Q: The target is a bacterial cytochrome c domain-containing protein: MYLFYESEEIFMKKLTMYALLATSSLLASHSALAAGDKDKGKQLFQICANCHGEKARGNSDTKAPQLAGQYDWYLITQLKNFKAGIRGSDPKDINGATMRPMAMTLADDQAIEDVVAYITSMKPVKH

The starting nanobody, numbered sequentially along its chain, is: QVQLQESGGGLVQPGGSLRLSCAASGTIVSRNPLGWYRQAPGKERELVASIVPPGFTRYAESVEGRFTISRDNVKNTLYLQMNSLKPEDTAMYYCRDFFSQSWGQGTQVTVSS

This is the structural model for those sequences.
């Protein structure tokens, strides 16, 4: 009778401990993004400058808008939308269709964070 | 798999010319952003010329007016025409496909008298 009670209590404690470990493992499965690295962002931006200009101030000849001075969350969202084809998939959207393959040169979300950190470090001009 | 093979490097006197070629496979040079980098001894690799669809080019200040990037879509080949070469142009030159982030093996350019 006493061994039966101790056995059930030990089993319940082990089950509780395994449940806590399982939930911790599930919560720890996400990869964390590091803060944007401006130096890596500068390197990533080199090809973007063909259209947006070296200081990200835009160019009307390439129809590339100014990016300097823009909110970082907006830039991140738009780059993700281009990569996903939410923007730039319709061939009637000529400028978006040009921008989408450029967004695809950013290999992952960390590359997006890095290039956006560099862009937002640059000062806009008033047009 | 993207493969990039540079050729056309060599020894040339100051003021001379060379044309570098980058034969590409597994990528389409007419659709992808491409560029030429160079690396001099003891220096970091630097972008000297780039071309993006539909044909917009950009040059490093040190080479603008002397170098011309171009492509041949039939041969699937990227070119760098280098004119008025200077000793400071001495470097290993690399082709890059920015879409796949692939590099060639490089071709040496040496400018000396």
């Amino acid at each position: 009778m006493y061994l039966f009670y101790e056995s059930e209590e030990i089993f319940m404690k082990k089950l509780t401990m395994y449940a806590l470990l399982a939930t911790s493992s599930l919560l720890a499965s996400h990869s964390a993004l590091a803060a944007g690295d401006k130096d890596k962002g500068k390197q990533l931006f080199q090809i973007c400058a063909n259209c947006h200009g070296e200081k990200a101030r835009g160019n009307s000849d390439t129809k590339a808008p100014q990016l300097a001075g823009q909110y970082d969350w907006y830039l991140i969202t738009q780059l993700k939308n281009f990569k996903a084809g939410i923007r730039g998939s319709d061939p009637k959207d000529i400028n978006g269709a040009t921008m989408r393959p450029m967004a695809m040169t950013l290999a992952d979300d960390q590359a997006i964070e890095d290039v956006v950190a560099y862009i937002t470090s640059m000062k806009p001009v008033k047009h | 798999q993207v493969q990039l093979q540079e050729s056309g490097g060599g020894l040339v006197q100051p003021g001379g010319s060379l044309r570098l070629s980058c034969a590409a496979s597994g990528t389409i040079v007419s659709r992808n952003p491409l560029g030429w980098y160079r690396q001099a001894p003891g220096k970091e690799r630097e972008l000297v010329a780039s071309i993006v669809p539909p044909g917009f080019t950009r040059y490093a200040e040190s080479v603008e007016g002397r170098f011309t990037i171009s492509r041949d879509n039939v041969k699937n080949t990227l070119y760098l025409q280098m004119n008025s070469l200077k000793p400071e142009d001495t470097a290993m030159y690399y082709c890059r496909d920015f879409f796949s982030q692939s590099w060639g093996q490089g071709t040496q350019v040496t400018v000396s008298s």

A: All structures and binding effects here are computed, not measured, and reflect how a structure prediction model judges the interface.

Q: What happens when the nanobody takes P33S, R58N and F99D together?

A: Pro33 in CDR1 packs against the target's Ile47 and Met102. Arg58 in CDR2 lies against target Ala49 and Asn50 and forms a salt bridge with Glu54, while Phe99 in CDR3 rests on target Met104. The mutant scores far below the starting design, and the model cannot place it reliably. Lost nonpolar packing and lost charge pairing could both contribute.

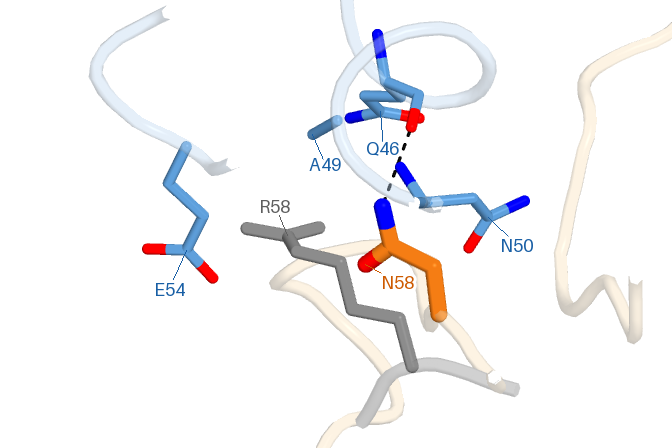
R58N near target Gln46, Ala49, Asn50 and Glu54, with the old side chain gray, the new one orange and target residues blue. Dashes in these pictures mark polar contacts in a single prediction; the text goes by what most predictions agree on, which may be fewer bonds.

Q: What about R58E alone?

A: This replaces the positive partner of target Glu54. Predicted binding is far weaker, with no dependable pose. A glutamate here would probably repel Glu54.

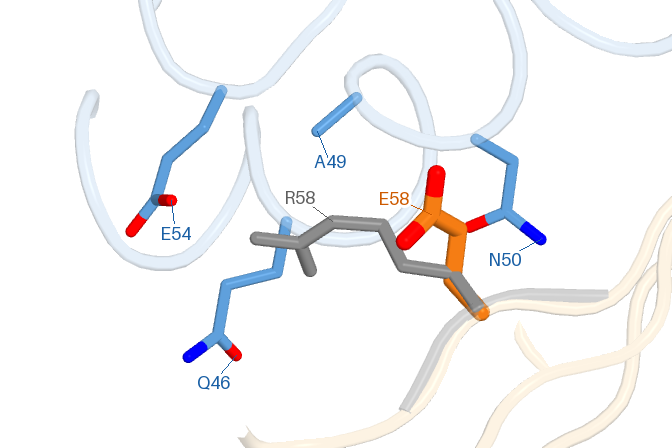
R58E laid onto the earlier design's pose, beside target Gln46, Ala49, Asn50 and Glu54.

Q: And L34N, in CDR1?

A: Leu34 only grazes target Ile47. The mutant is less likely to bind, by the model. Asn34 grazes Ile47 too, while the binder's Ser50 gains a backbone hydrogen bond to target Asn50 and its Pro53 meets target Met102. These gains do not explain the decline; perhaps leucine supports the nanobody's own fold.

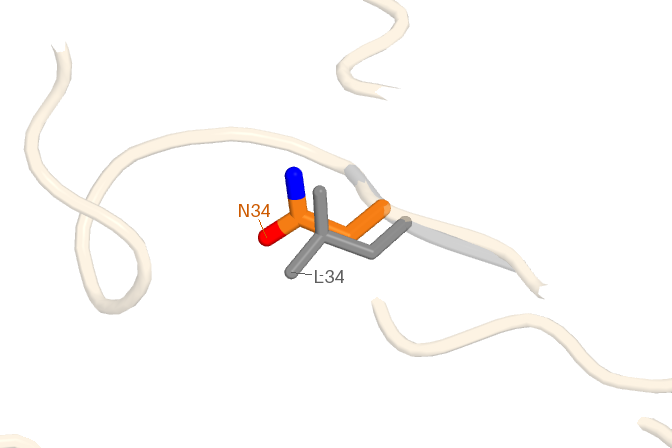
L34N, with no target residue close enough to draw.

Q: How does R58Y fare?

A: An aromatic ring replaces the arginine that spans target Ala49, Asn50 and Glu54. The edit is predicted to diminish binding sharply, and the pose becomes uncertain. Tyrosine is large and can hydrogen-bond, so the missing positive charge is a likely cause.

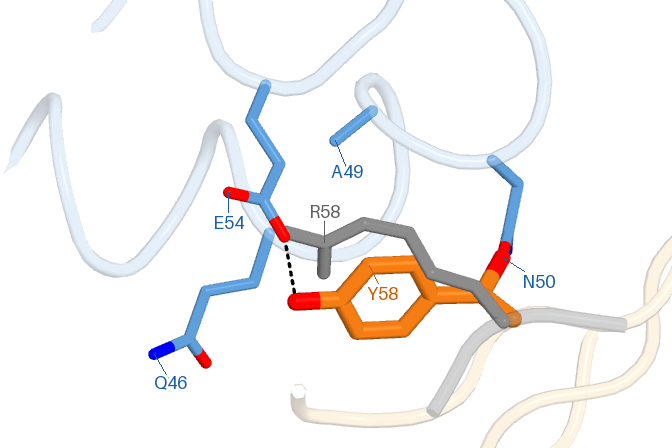
R58Y beside target Gln46, Ala49, Asn50 and Glu54.

Q: What does F56W do in CDR2?

A: Phe56 packs against target Cys51 and Thr62, and its backbone hydrogen-bonds to target Asn50. The mutant scores below the starting design. Trp56 keeps those contacts and binder Arg58 adds packing against Glu54, so the contacts offer no clear reason. The larger ring may simply fit less comfortably.

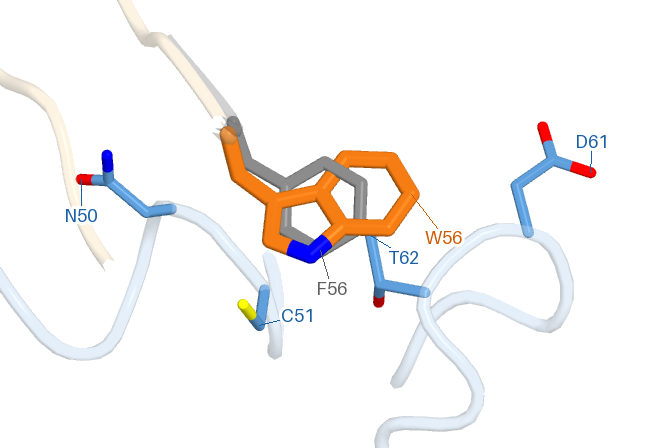
F56W near target Asn50, Cys51, Asp61 and Thr62.

Q: Suppose P33A, F56L and R58N are combined?

A: Pro33 covers target Ile47 and Met102, Phe56 covers Cys51 and Thr62, and Arg58 pairs with Glu54. This mutant is predicted to bind far more weakly and has no trustworthy placement. Every side chain shrinks and the salt bridge partner is gone, but the effects cannot be separated.

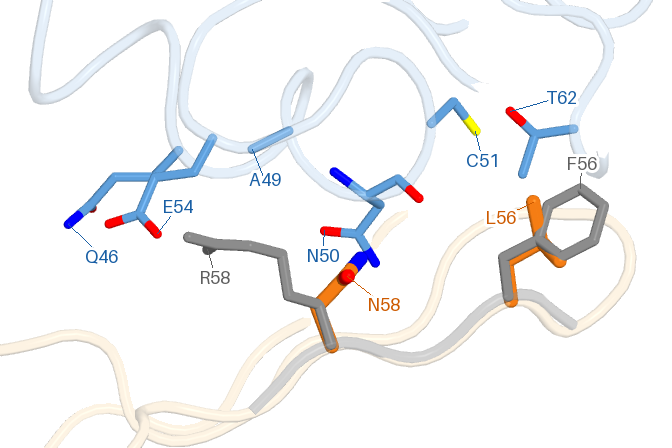
R58N and F56L laid onto the earlier design's pose, near target Ala49, Asn50, Cys51, Glu54 and Thr62.

Q: What about V52M, T57V and Q101W together?

A: In CDR2, Val52 nestles among target Ile47, Asn50 and Met102, and Thr57 just brushes Asn50. In CDR3, Gln101 hydrogen-bonds to the backbone of target Thr105 and touches Ala107. The mutant is much less likely to bind, by the model, which finds no convincing pose. Bulkier residues at 52 and 101 may crowd the interface, though no single edit can be blamed.

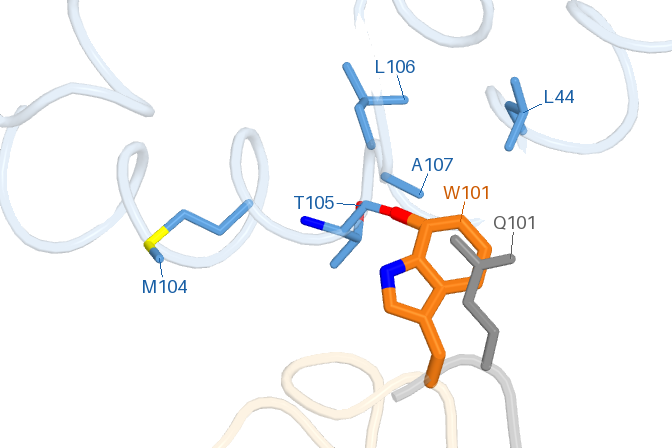
Q101W near target Leu44, Met104, Thr105, Leu106 and Ala107.

Q: What is the effect of I51K?

A: Ile51 in CDR2 has only marginal contact with target Asn50. Predicted binding is much weaker, and the complex is poorly defined. Isoleucine here usually points into a nanobody's core, where a charge could unsettle the neighboring binding residues.

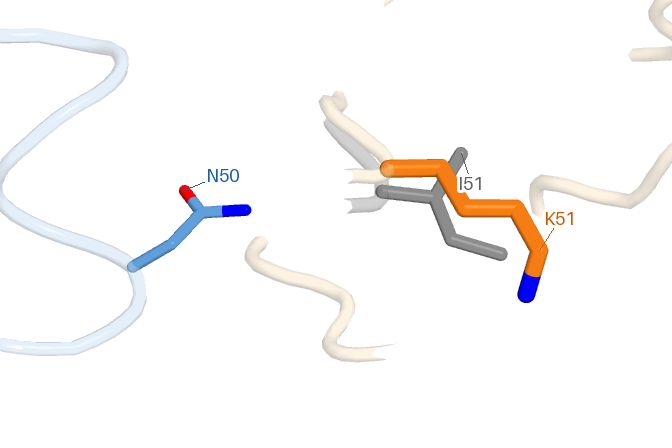
I51K with target Asn50.

Q: And I51Y at the same position?

A: Tyrosine replaces that isoleucine at the fringe of target Asn50. The mutant scores below the starting design, though by less than the lysine mutant. Tyr51 still only brushes Asn50. An inward-facing site would plausibly tolerate a bulky ring better than a charge, yet prefer isoleucine.

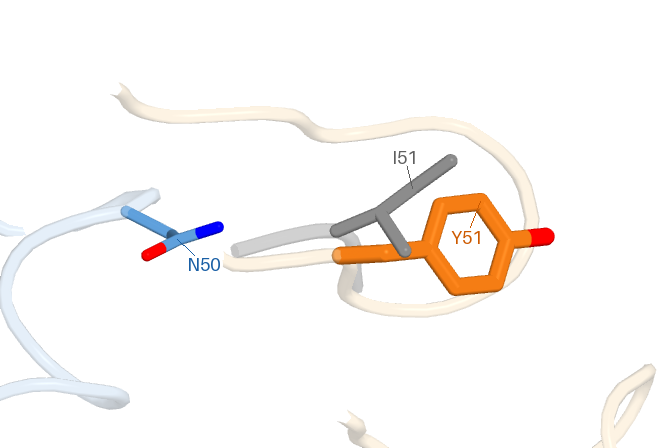
I51Y with target Asn50.

Q: What does N32T do?

A: Asn32 in CDR1 makes no consistent contact with the target. The edit is predicted to boost binding, and this mutant becomes the working design. Thr32 has no lasting contact either, but binder Ser50 gains a backbone hydrogen bond to target Asn50. That bond also appears with L34N, so it is not a sufficient explanation. Threonine may help indirectly by shaping the loop.

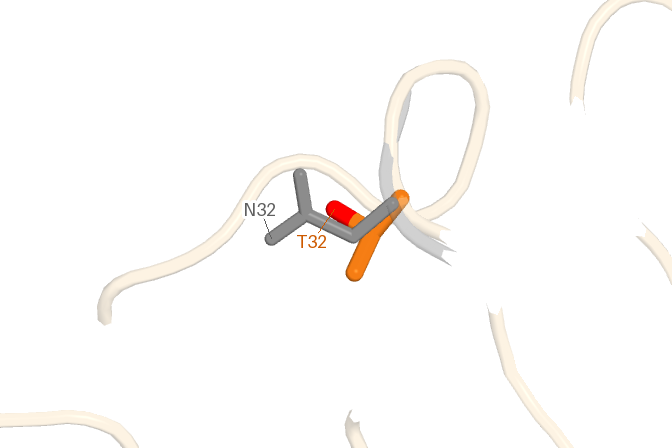
N32T, with no target residue near enough to draw.

Q: How does F99L compare with that working design?

A: There, Phe99 only skims target Pro101, Met104 and Thr105. The mutant is predicted to bind more tightly, so F99L joins N32T in the working design. Leu99 packs against Pro101 and Met104, although binder Tyr37 loses a hydrogen bond to target Gln46. A compact, branched side chain seems to fit this nonpolar helical patch better than a flat ring.

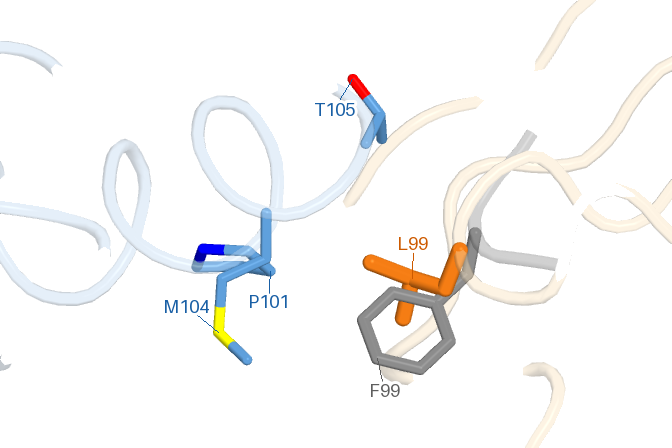
F99L near target Pro101, Met104 and Thr105.

Q: What about reversing a CDR1 charge with R31E?

A: Arg31 has no regular partner on the target. The mutant scores about level with the working design, which stays as it is. Glu31 finds no steady partner either, which probably explains why the charge matters little.

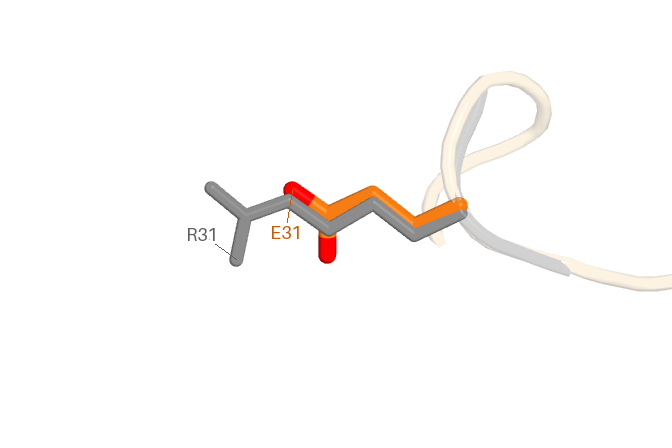
R31E, with no target residue within drawing range.

Q: What does R58N do on its own?

A: In the working design, Arg58 hydrogen-bonds to the backbone of target Gln46, packs along Ala49, Asn50 and Glu54, and forms the salt bridge with Glu54. The mutant scores far below that design. Asn58 still touches Asn50 and hydrogen-bonds to Glu54, but no longer reaches Gln46 or Ala49. A short, neutral side chain apparently cannot replace arginine's reach and charge.

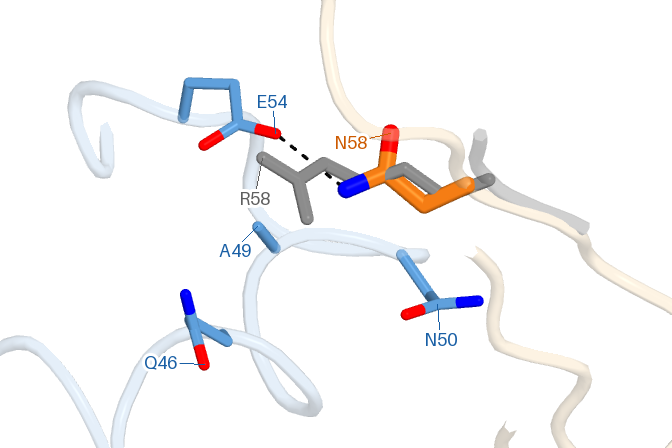
R58N beside target Gln46, Ala49, Asn50 and Glu54.

Q: How do R31E, P54A and L99I fare together?

A: Neither Arg31 nor CDR2's Pro54 holds a steady target contact, while Leu99 sits on target Pro101 and Met104. Predicted binding is stronger, and all three edits enter the working design. Ile99 keeps leucine's contacts, Glu31 brushes target Pro101, Ala54 brushes target Thr98, and binder Pro53 now packs against Pro101. R31E alone makes little difference, so the gain may come from P54A relaxing CDR2, from isoleucine's shape, or from the combination.

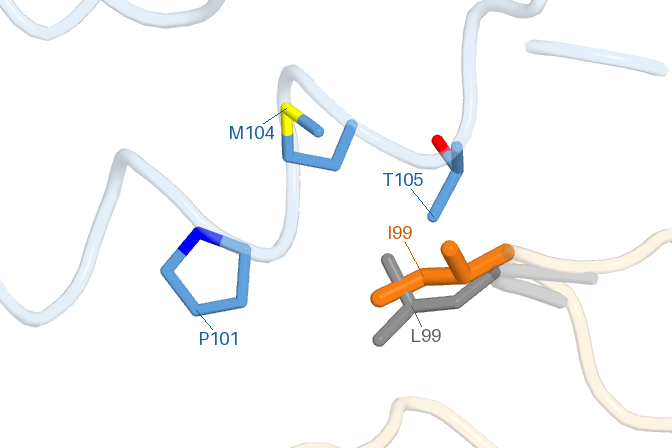
L99I near target Pro101, Met104 and Thr105.

Q: What happens with P53A, F98M and I99F?

A: Pro53 rests on target Pro101, CDR3's Phe98 on target Ile47 and Thr105, and Ile99 on Pro101 and Met104. The mutant is far less likely to bind than the working design, by the model. Ala53 loses hold of Pro101, and binder Ser50 loses its backbone hydrogen bond to target Asn50. Met98 and Phe99 keep the same partners, and binder Gln101 gains a hydrogen bond to the backbone of target Met104 and contact with Ala107. Poorer nonpolar fit is plausible, but no edit is isolated.

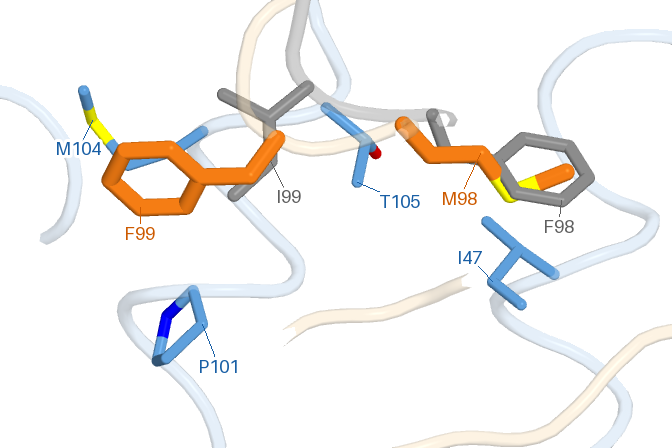
I99F and F98M near target Ile47, Pro101, Met104 and Thr105.

Q: And F56Q with R58T and F98Y?

A: Phe56 lies on target Cys51 and Thr62, Arg58 pairs with Glu54, and Phe98 covers Ile47 and Thr105. Together the edits are predicted to diminish binding greatly, so none is kept. Gln56 and Tyr98 retain their predecessors' contacts, with Gln56 also packing on target Asn50. Thr58 reaches only Asn50, and binder Ser50's backbone hydrogen bond disappears. Losing arginine is the likeliest cause, given the single edits at 58, though the others may contribute.

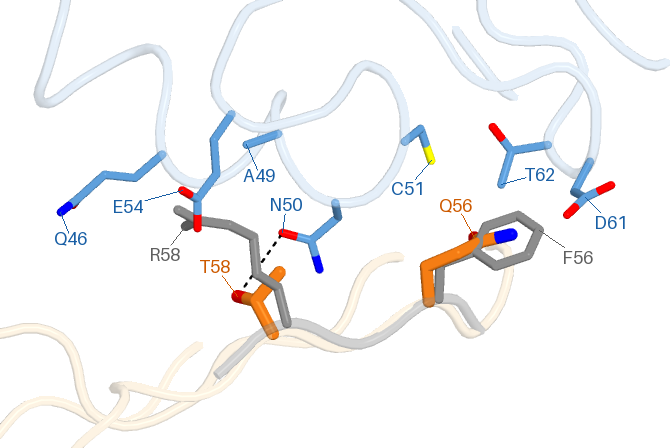
F56Q and R58T near target Ala49, Asn50, Cys51, Glu54 and Thr62.

Q: Which design comes out best overall?

A: The one carrying R31E, N32T, P54A and F99I relative to the start. It scores far above the starting design, with a confidently predicted interface, and its sequence is: QVQLQESGGGLVQPGGSLRLSCAASGTIVSETPLGWYRQAPGKERELVASIVPAGFTRYAESVEGRFTISRDNVKNTLYLQMNSLKPEDTAMYYCRDFISQSWGQGTQVTVSS

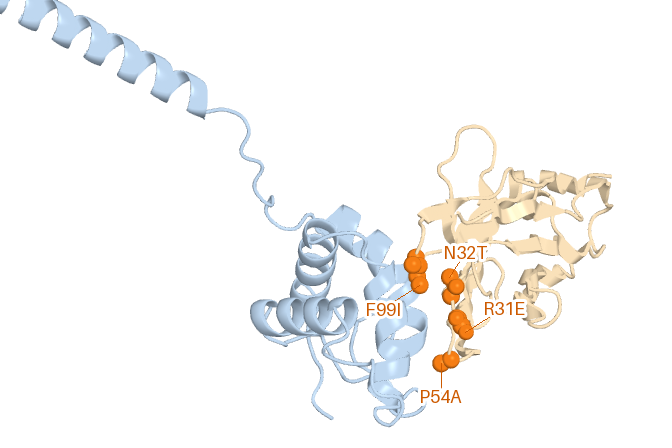
The whole final complex, with the target pale blue, the binder pale orange and side chains that differ from the start as orange spheres.

Q: What does this target want from a binder?

A: The predictions favor a long, positive side chain at binder position 58, lying along target Ala49 and Asn50 and pairing with Glu54. Of those tried, only arginine serves. Target Asn50 also takes hydrogen bonds from binder Ser50 and the backbone of Phe56, whose ring is preferred over tryptophan against Cys51 and Thr62.

The target's nonpolar helical surface suits nonpolar partners. Binder Pro33, Val52 and Phe98 gather around Ile47, with the first two also meeting Met102, and Pro53 rests on Pro101, although none of these is changed alone. At 99, the model favors leucine or isoleucine against Pro101 and Met104. At the edges, framework Leu47 touches target Gln46, and Gln101 hydrogen-bonds to the backbone of target Thr105.

Away from the main contacts, the predictions favor threonine at 32 and tolerate either charge at 31. They argue against replacing Arg58, enlarging Phe56, making Leu34 polar, or putting charge or bulk at Ile51, since even residues that hardly reach the target can matter for predicted binding.